The target was RGS13 from Acrasis kona, possibly a single domain of the full protein.

Target sequence: MTTHRSRSNCIVGRTAIPPLEIMHIIEHPSLVHSLLKLSQQMHSEEYILLLIDIHDYHNSDAYQRLEKASFIYRTYIHPMSPMDVGVSQKTRRDIQRKIFEEEGILSRNVFSELECEVIRCTDDMLSKFKSHPVCVEITNQRMASIGNH

Starting minibinder sequence: MIDIVYYKLENGKVYLAFVFTYDKNGKSEDYVFRFSRRFKESDSSEEFLKFIKTAQKKVERRAKKILKELKQ

Backbone model:
């Protein structure tokens, strides 16, 4: 038995809702506010704040890209940073090189590997969040919206 | 189009960025080329201008190559 199905399988007398992924939460104002509160209670808000800032960087104007990348590095990645997320030294050095080496191209996706590492660190938090009343309410609204199509 | 959009001097190191924007199939695309170099107090303003001009020429060459590859 498959416990998870894509959204496209909602026609037959059973409904499949995609799992609520952290990036969906980041994009939803009510959800992200509640997740931040939970993360603060769990003393792990730096992971959520970093994911928010990476999302912002990814969608940012090219003219802001270097400054936003530098801000993310100084805030979350530098060993002496105020919100150091404790990533691997390999990831830390790779990002530092891509942002600060003498010359190169700064990709919109420079933080993709870091993002994957951090998302895995949020698994327990996300599991707890899924039972949160605001998350249940939004999930119910998504089911109603899908059913009306 | 190539614009200089970032210039910062920090602890004797200059950071510089160029944005190259172009159209691909009706969609705006971009590259951000970044450069940095350490400058000493003994380095002249001419050395700084040469750094900028050299970086700009490198960006122009890369942008031209990108545009040629798109036509293929």
């Amino acid at each position: 038995m498959t416990t998870h199905r894509s959204r496209s399988n909602c026609i037959v007398g059973r409904t499949a809702i995609p799992p609520l992924e952290i990036m969906h939460i980041i994009e939803h104002p009510s959800l992200v506010h509640s997740l931040l509160k939970l993360s603060q209670q769990m003393h792990s808000e730096e992971y959520i704040l970093l994911l928010i800032d990476i999302h912002d960087y990814h969608n940012s104007d090219a003219y802001q890209r270097l400054e936003k990348a530098s801000f993310i590095y100084r805030t979350y990645i530098h060993p002496m940073s105020p919100m150091d997320v404790g990533v691997s030294q390999k990831t830390r050095r790779d990002i530092q090189r891509k942002i600060f080496e003498e010359e190169g191209i700064l990709s919109r996706n420079v933080f993709s590997e870091l993002e994957c590492e951090v998302i895995r660190c949020t698994d327990d938090m996300l599991s707890k969040f899924k039972s949160h009343p605001v998350c249940v309410e939004i999930t119910n609204q998504r089911m109603a919206s899908i059913g009306n199509h | 189009m190539i614009d200089i959009v970032y210039y910062k001097l920090e602890n004797g190191k200059v950071y510089l960025a160029f944005v190259f924007t172009y159209d691909k199939n009706g969609k705006s695309e971009d590259y951000v080329f970044r450069f940095s170099r350490r400058f000493k107090e003994s380095d002249s303003s001419e050395e700084f201008l040469k750094f900028i001009k050299t970086a700009q020429k490198k960006v122009e060459r890369r942008a031209k190559k990108i545009l040629k590859e798109l036509k293929q």

All structures and binding outcomes described here were computed predictions, not measurements.

Trial 1 changed binder A to M at position 17, Y to F at position 31 and F to L at position 33. A17, on the second strand, had rested against target L66, while Y31 and F33, on the third, had contacted target I105. By the score, the variant was far inferior to the starting design, which remained the incumbent. No reliable complex was predicted. Methionine may have crowded L66, or the other substitutions may have loosened the packing around I105.

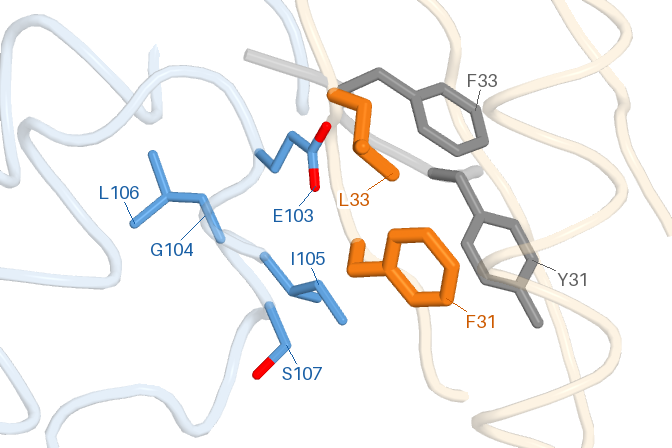
Y to F at position 31 and F to L at position 33 near target I105, with old side chains gray, new ones orange and target residues blue. These views use one predicted model apiece and draw its polar contacts as dashes; a bond that most other predictions lack is treated as absent in the text.

Trial 2 substituted V to Q at position 19, F to Q at position 33 and R to K at position 34. V19 had touched target A62 and Y63, F33 had touched I105, and R34 had hydrogen-bonded to the backbone of the target's R97–G104 stretch. The result was far inferior, with no dependable binding pose. Placing polar glutamines at two hydrophobic contacts was a plausible cause, although the lysine could also have contributed.

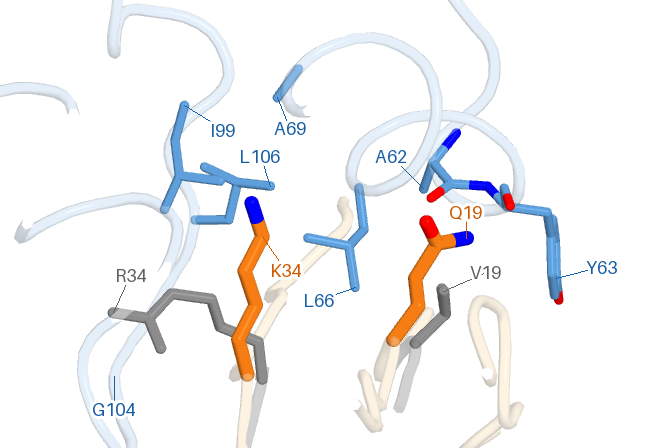
R to K at position 34 and V to Q at position 19, overlaid on the incumbent's pose near target A62, Y63 and I99.

Trial 3 introduced Y to S at position 6, R to V at position 34 and S to P at position 36. Y6, on the first strand, had contacted target L66 and E67, while R34 and S36 had hydrogen-bonded along the target backbone around F100. This variant proved superior and became the incumbent. S6 made no lasting contact. V34 kept the backbone bond to target G104 and packed against L106, and P36 lay along target F100 through E103. Compact nonpolar residues may have suited this loop better than the polar ones they replaced, but no substitution was tested alone.

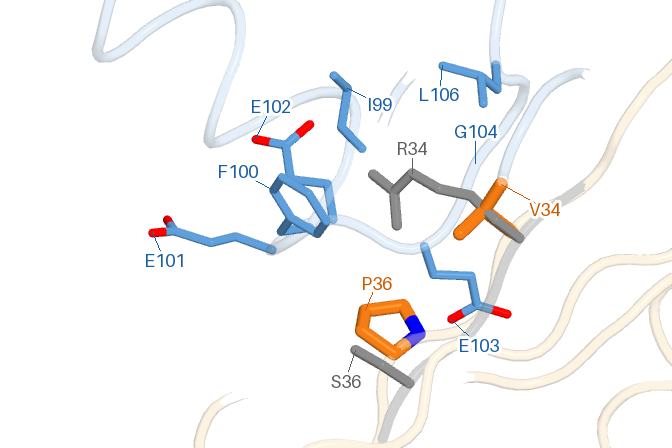
R to V at position 34 and S to P at position 36 beside target F100–G104 and L106.

Trial 4 made two substitutions, E to H at position 10 and T to E at position 54. E10 had touched target R74, whereas T54, in the binder's helix, had no persistent partner. The score was essentially unchanged, and the incumbent stayed. Neither new residue engaged the target steadily, suggesting that the R74 contact mattered little.

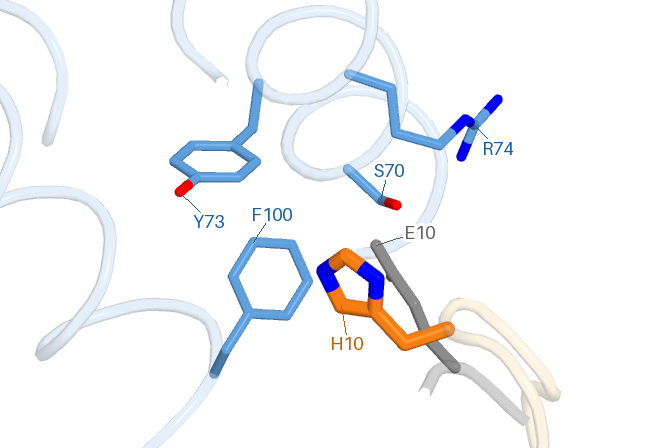
E to H at position 10 near target R74.

Trial 5 combined V to A at position 5, T to F at position 21 and R to M at position 62. V5 had packed against target Y63, T21 had no stable contact, and binder R62 had only grazed target G104. The score placed this variant above the incumbent as the superior design, and all three substitutions were carried forward. A5 still touched Y63, M62 lay clear of the target, and F21 now covered target A62 and Y63. Binder F33 also reached target G104. The added aromatic packing was a likely contributor, perhaps accommodated by the smaller residue at position 5.

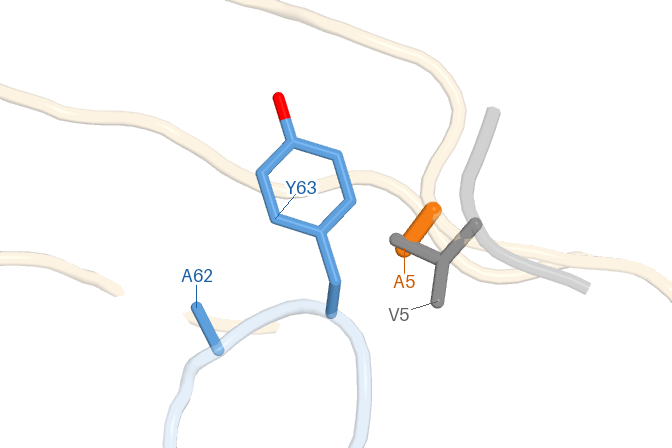
V to A at position 5 beside target A62 and Y63.

Trial 6 changed A to Y at position 17, Y to L at position 31 and F to N at position 35. The original residues had met target L66 (lightly), I105 and E103, respectively. The outcome was far inferior. Y17 packed against L66, L31 retained I105 and N35 hydrogen-bonded to E103, but binder K8 lost its bond to target S70. The bulky tyrosine may have displaced the sheet, and an exposed hydrogen bond may have been a poor exchange for the F35 ring.

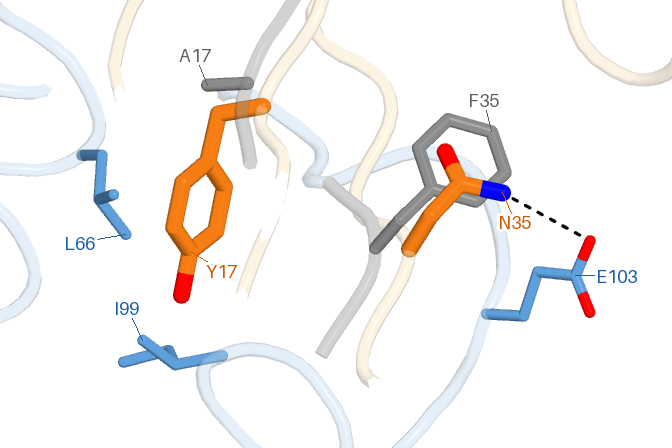
A to Y at position 17 and F to N at position 35 near target L66, I99 and E103.

Trial 7 tested I to Q at position 4 and F to Q at position 35. I4 had brushed target Y63, and F35 had lain against target E103. Far inferior by the score, the variant had no credible predicted pose. As in trial 6, an amide had replaced F35, which suggested a need for nonpolar bulk there. Losing isoleucine could also have destabilized the first strand.

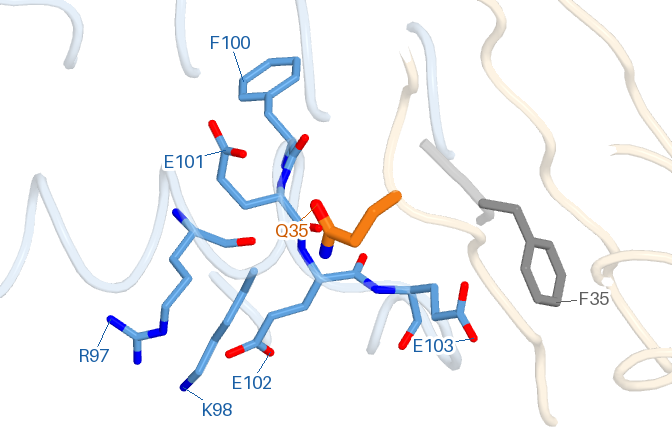
F to Q at position 35, overlaid on the incumbent's pose near target E102 and E103.

Trial 8 paired E to A at position 29 with V to S at position 32. E29 had no regular partner, whereas V32 had packed against target A62 and R65 and formed a backbone hydrogen bond with L106. This design was also far inferior, and its placement on the target was uncertain. Serine offers less hydrophobic surface and favors strands less than valine, so it probably weakened both the packing and the backbone pairing.

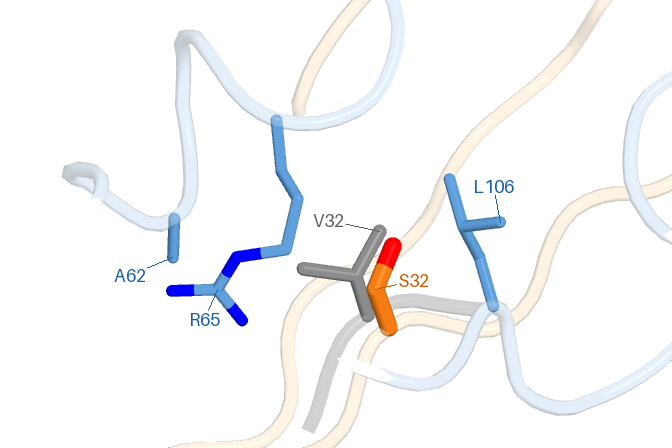
V to S at position 32, overlaid on the incumbent's pose near target A62, R65 and L106.

Trial 9 introduced I to V at position 4, A to F at position 5 and V to N at position 34. I4 had grazed target Y63, A5 had packed against it, and V34 had contacted target L66 and L106 while bonding to G104. The variant was inferior to the incumbent. V4 lost its contact and F5 kept Y63. N34 retained L66 and G104 and bonded to the target I99 backbone, but left L106. Binder Y7 gained target Y63 and L66, while K8 lost target S70. A polar residue between two leucines may have been costly, as may a second ring near F21.

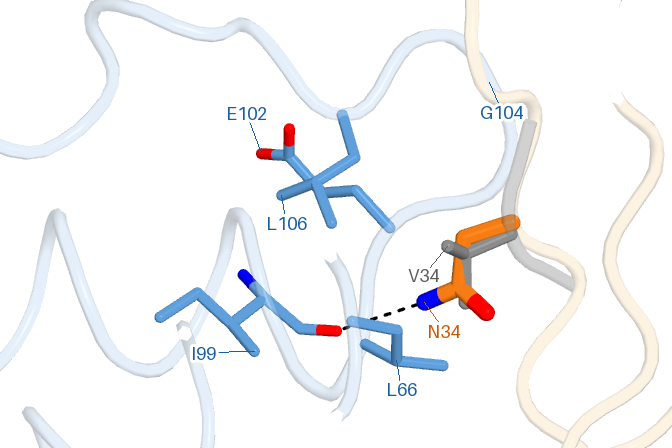
V to N at position 34 among target L66, I99, G104 and L106.

Trial 10 substituted K to F at position 8, Y to V at position 15 and N to K at position 25. K8 had formed a salt bridge with target E67 and a hydrogen bond with S70, but sat near the like charge of R74. Y15 had touched target F100, and N25 lay in a loop with no steady contact. The score showed no clear difference, so the incumbent was retained. F8 packed against target L66, S70 and F100, V15 against L66 and F100, and A17 more firmly against L66, while K25 stayed free. The contacts did not explain why this extra packing brought no gain.

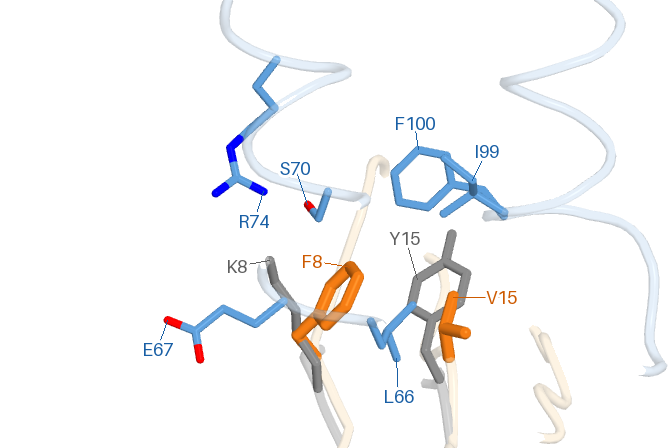
K to F at position 8 and Y to V at position 15 near target L66, S70 and F100.

Trial 11 changed E to M at position 10, A to H at position 17 and D to R at position 30. E10 had been marginally in contact with target S70 and R74, as had A17 with L66. D30 had touched target A62 and formed salt bridges with R65 and R108. A far inferior score followed, without a trustworthy pose. The charge reversal would have set arginine against two target arginines, and histidine again added bulk at position 17.

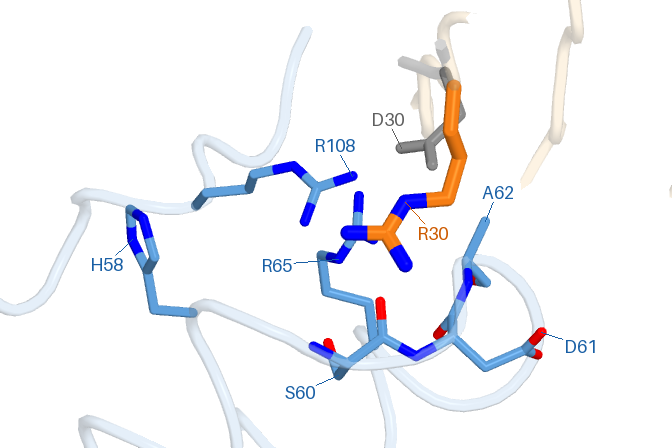
D to R at position 30, overlaid on the incumbent's pose near target R65 and R108.

Trial 12 made the substitutions D to Y at position 30 and V to Y at position 34. D30 had paired with target R65 and R108, and V34 had sat against target L66 and L106. The design ranked as far inferior, and no convincing complex emerged. Loss of the salt bridges, a poorly fitting ring at position 34, or both could have been responsible.

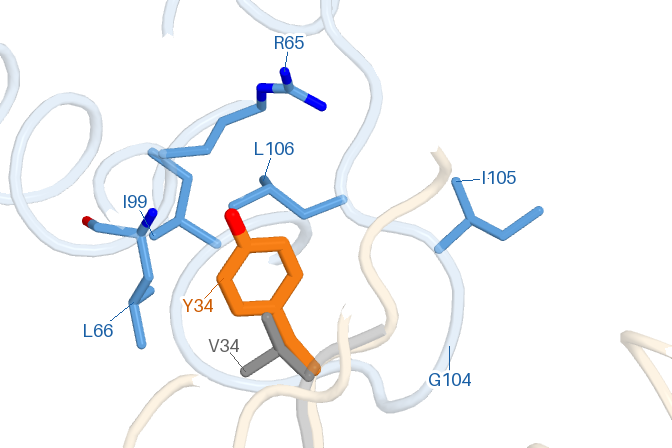
V to Y at position 34, overlaid on the incumbent's pose near target L66, I99 and L106.

Trial 13 combined F to Y at position 33 with K to Q at position 58. F33 had covered target G104 and I105, and K58, in the binder's helix, had formed a salt bridge with target E103. The pair proved far inferior. Y33 kept its packing and hydrogen-bonded to E103, which Q58 scarcely reached. Binder R37 gained a salt bridge to E103 and M62 touched target I105, while F21 lost target A62. The new contacts evidently did not compensate, perhaps because the hydroxyl or the missing lysine shifted the binder.

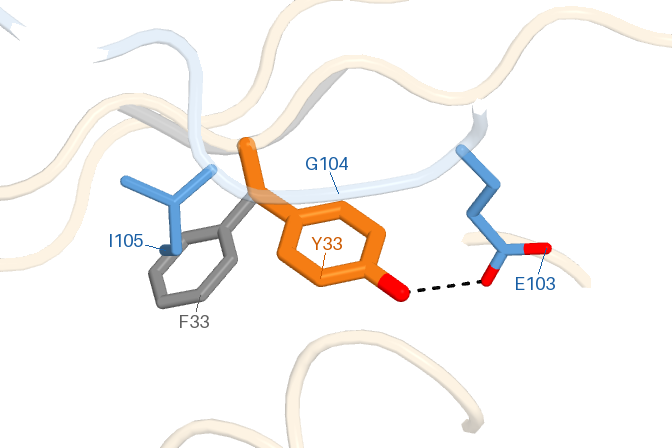
F to Y at position 33 beside target E103, G104 and I105.

Trial 14 tested D to F at position 30 with F to Y at position 33. D30 had engaged target A62, R65 and R108, and F33 target G104 and I105. By the score the variant was far inferior, and its binding mode was unresolved. Every replacement of D30 had now fared badly, consistent with a need for its charge, although Y33 was also shared with the previous trial.

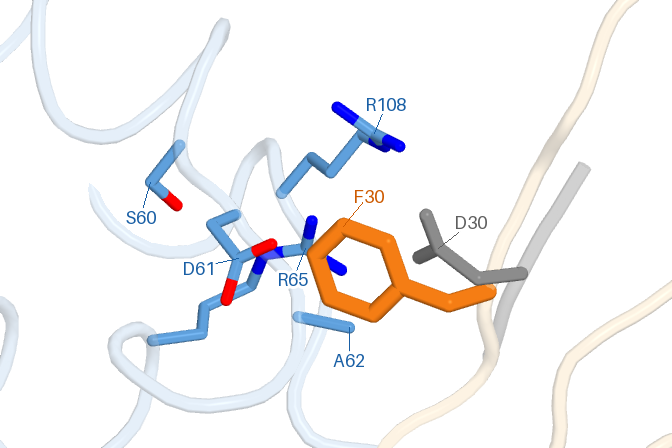
D to F at position 30, overlaid on the incumbent's pose near target R65 and R108.

Trial 15 introduced K to F at position 8 and Y to V at position 15. K8 had bonded to target E67 and S70 close to R74, and Y15 had rested on target F100. This variant was superior and replaced the incumbent. F8 and V15 both packed against target L66 and F100, with F8 also touching S70. Binder A17 settled against L66 and K13 bonded to the F100 backbone, while V34 left L66 and F33 left G104. Covering this hydrophobic patch and removing a repulsive charge probably outweighed the lost polar bonds. Trial 10 differed only by lysine at position 25, which apparently cancelled the gain for reasons the contacts did not reveal.

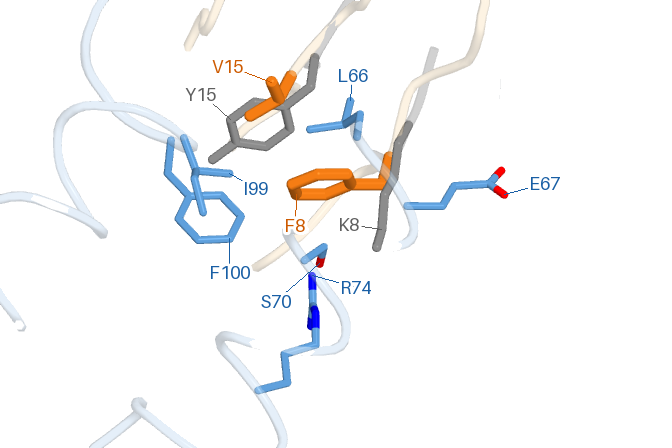
K to F at position 8 and Y to V at position 15 near target L66, E67, R74 and F100.

Trial 16 changed E to H at position 10 and K to T at position 13. E10 had skimmed target R74, and K13 had bonded to the target F100 backbone. The variant was comparable to the incumbent and was not adopted. H10 packed against F100, T13 only brushed it, and binder V34 regained target L66. These small gains may have offset the lost bond, or neither position mattered much.

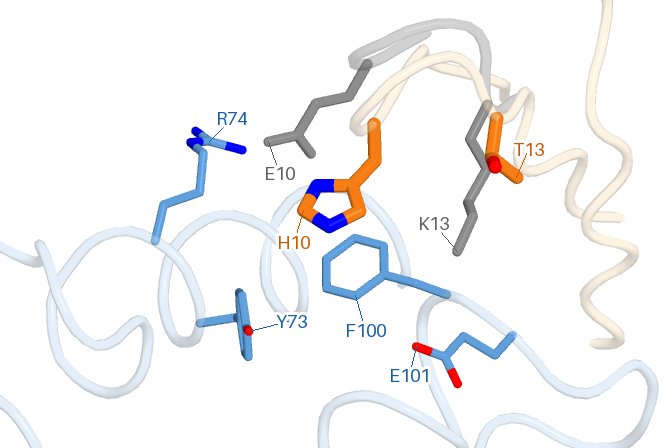
E to H at position 10 and K to T at position 13 near target R74 and F100.

Trial 17 substituted K to Y at position 13 and V to I at position 15. K13 had supplied the backbone bond to target F100, and V15 had touched both L66 and F100. The score judged the result inferior. Y13 hardly met F100, and although I15 kept the valine's partners, binder F8 lost F100. Since the K13 bond had seemed dispensable in trial 16, crowding of F8 by the new side chains was the likelier explanation.

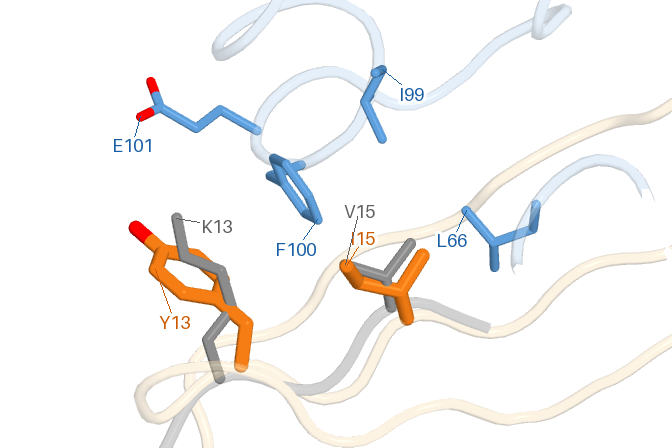
V to I at position 15 and K to Y at position 13 near target L66 and F100.

Trial 18 combined K to Y at position 13, V to Y at position 34 and P to A at position 36. K13 had bonded to target F100, V34 had engaged target G104 and L106, and P36 had lined target F100 through E103. The variant was far inferior. Y13 made no stable contact, and A36 touched the loop only faintly. Y34 bonded to the target K98 backbone and contacted I99 and E102 through L106, and binder V32 gained L106. Despite these additions, the large ring may have strained the loop while the proline's packing was lost.

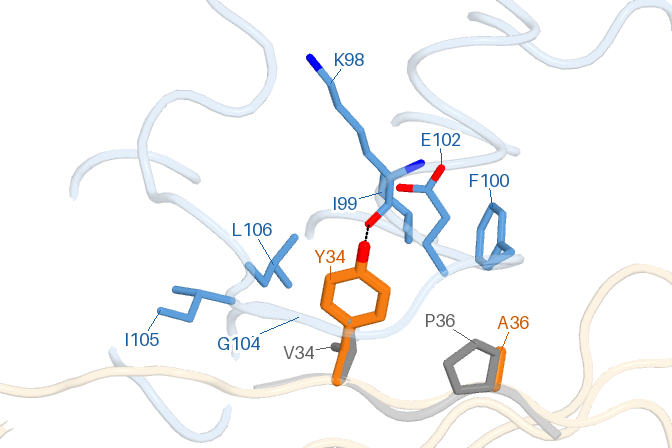
V to Y at position 34 and P to A at position 36 near target K98–F100 and G104–L106.

The best design overall came from trial 15 and carried the substitutions of trials 3, 5 and 15. It was far superior to the starting design by the score, and its interface was predicted with confidence.

Final sequence: MIDIASYFLENGKVVLAFVFFYDKNGKSEDYVFVFPRRFKESDSSEEFLKFIKTAQKKVERMAKKILKELKQ

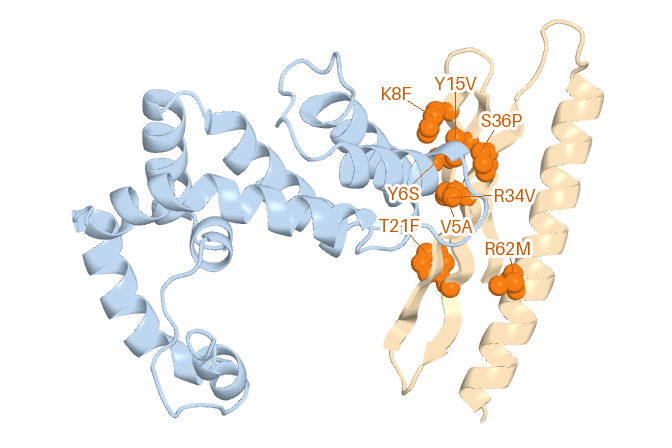
The final complex, with the target pale blue, the binder pale orange and side chains that differ from the start as orange spheres.

Against this target, the predictions favored a binder sheet that covered two nonpolar patches and paired its third strand with a loop. Target L66 and F100 were best met by an aromatic residue at binder position 8, valine at 15 and alanine at 17. Target A62 and Y63 suited F21 and V19 beside a small A5, with D3 hydrogen-bonding to Y63. Along the loop, valines at binder positions 32 and 34 made backbone bonds to target L106 and G104, aromatic residues at 31, 33 and 35 covered I105 and E103, and P36 followed F100 through E103. Complementary charges flanked this packing, with binder D30 facing target R65 and R108 and binder K58 facing target E103.

The predictions disfavored larger residues at position 17, polar replacements at 19, 32, 33 or 35, tyrosine or asparagine at 34, and loss of the acid at 30. Because substitutions were tested in groups, these preferences remained inferences, and additional contacts alone did not ensure better predicted binding.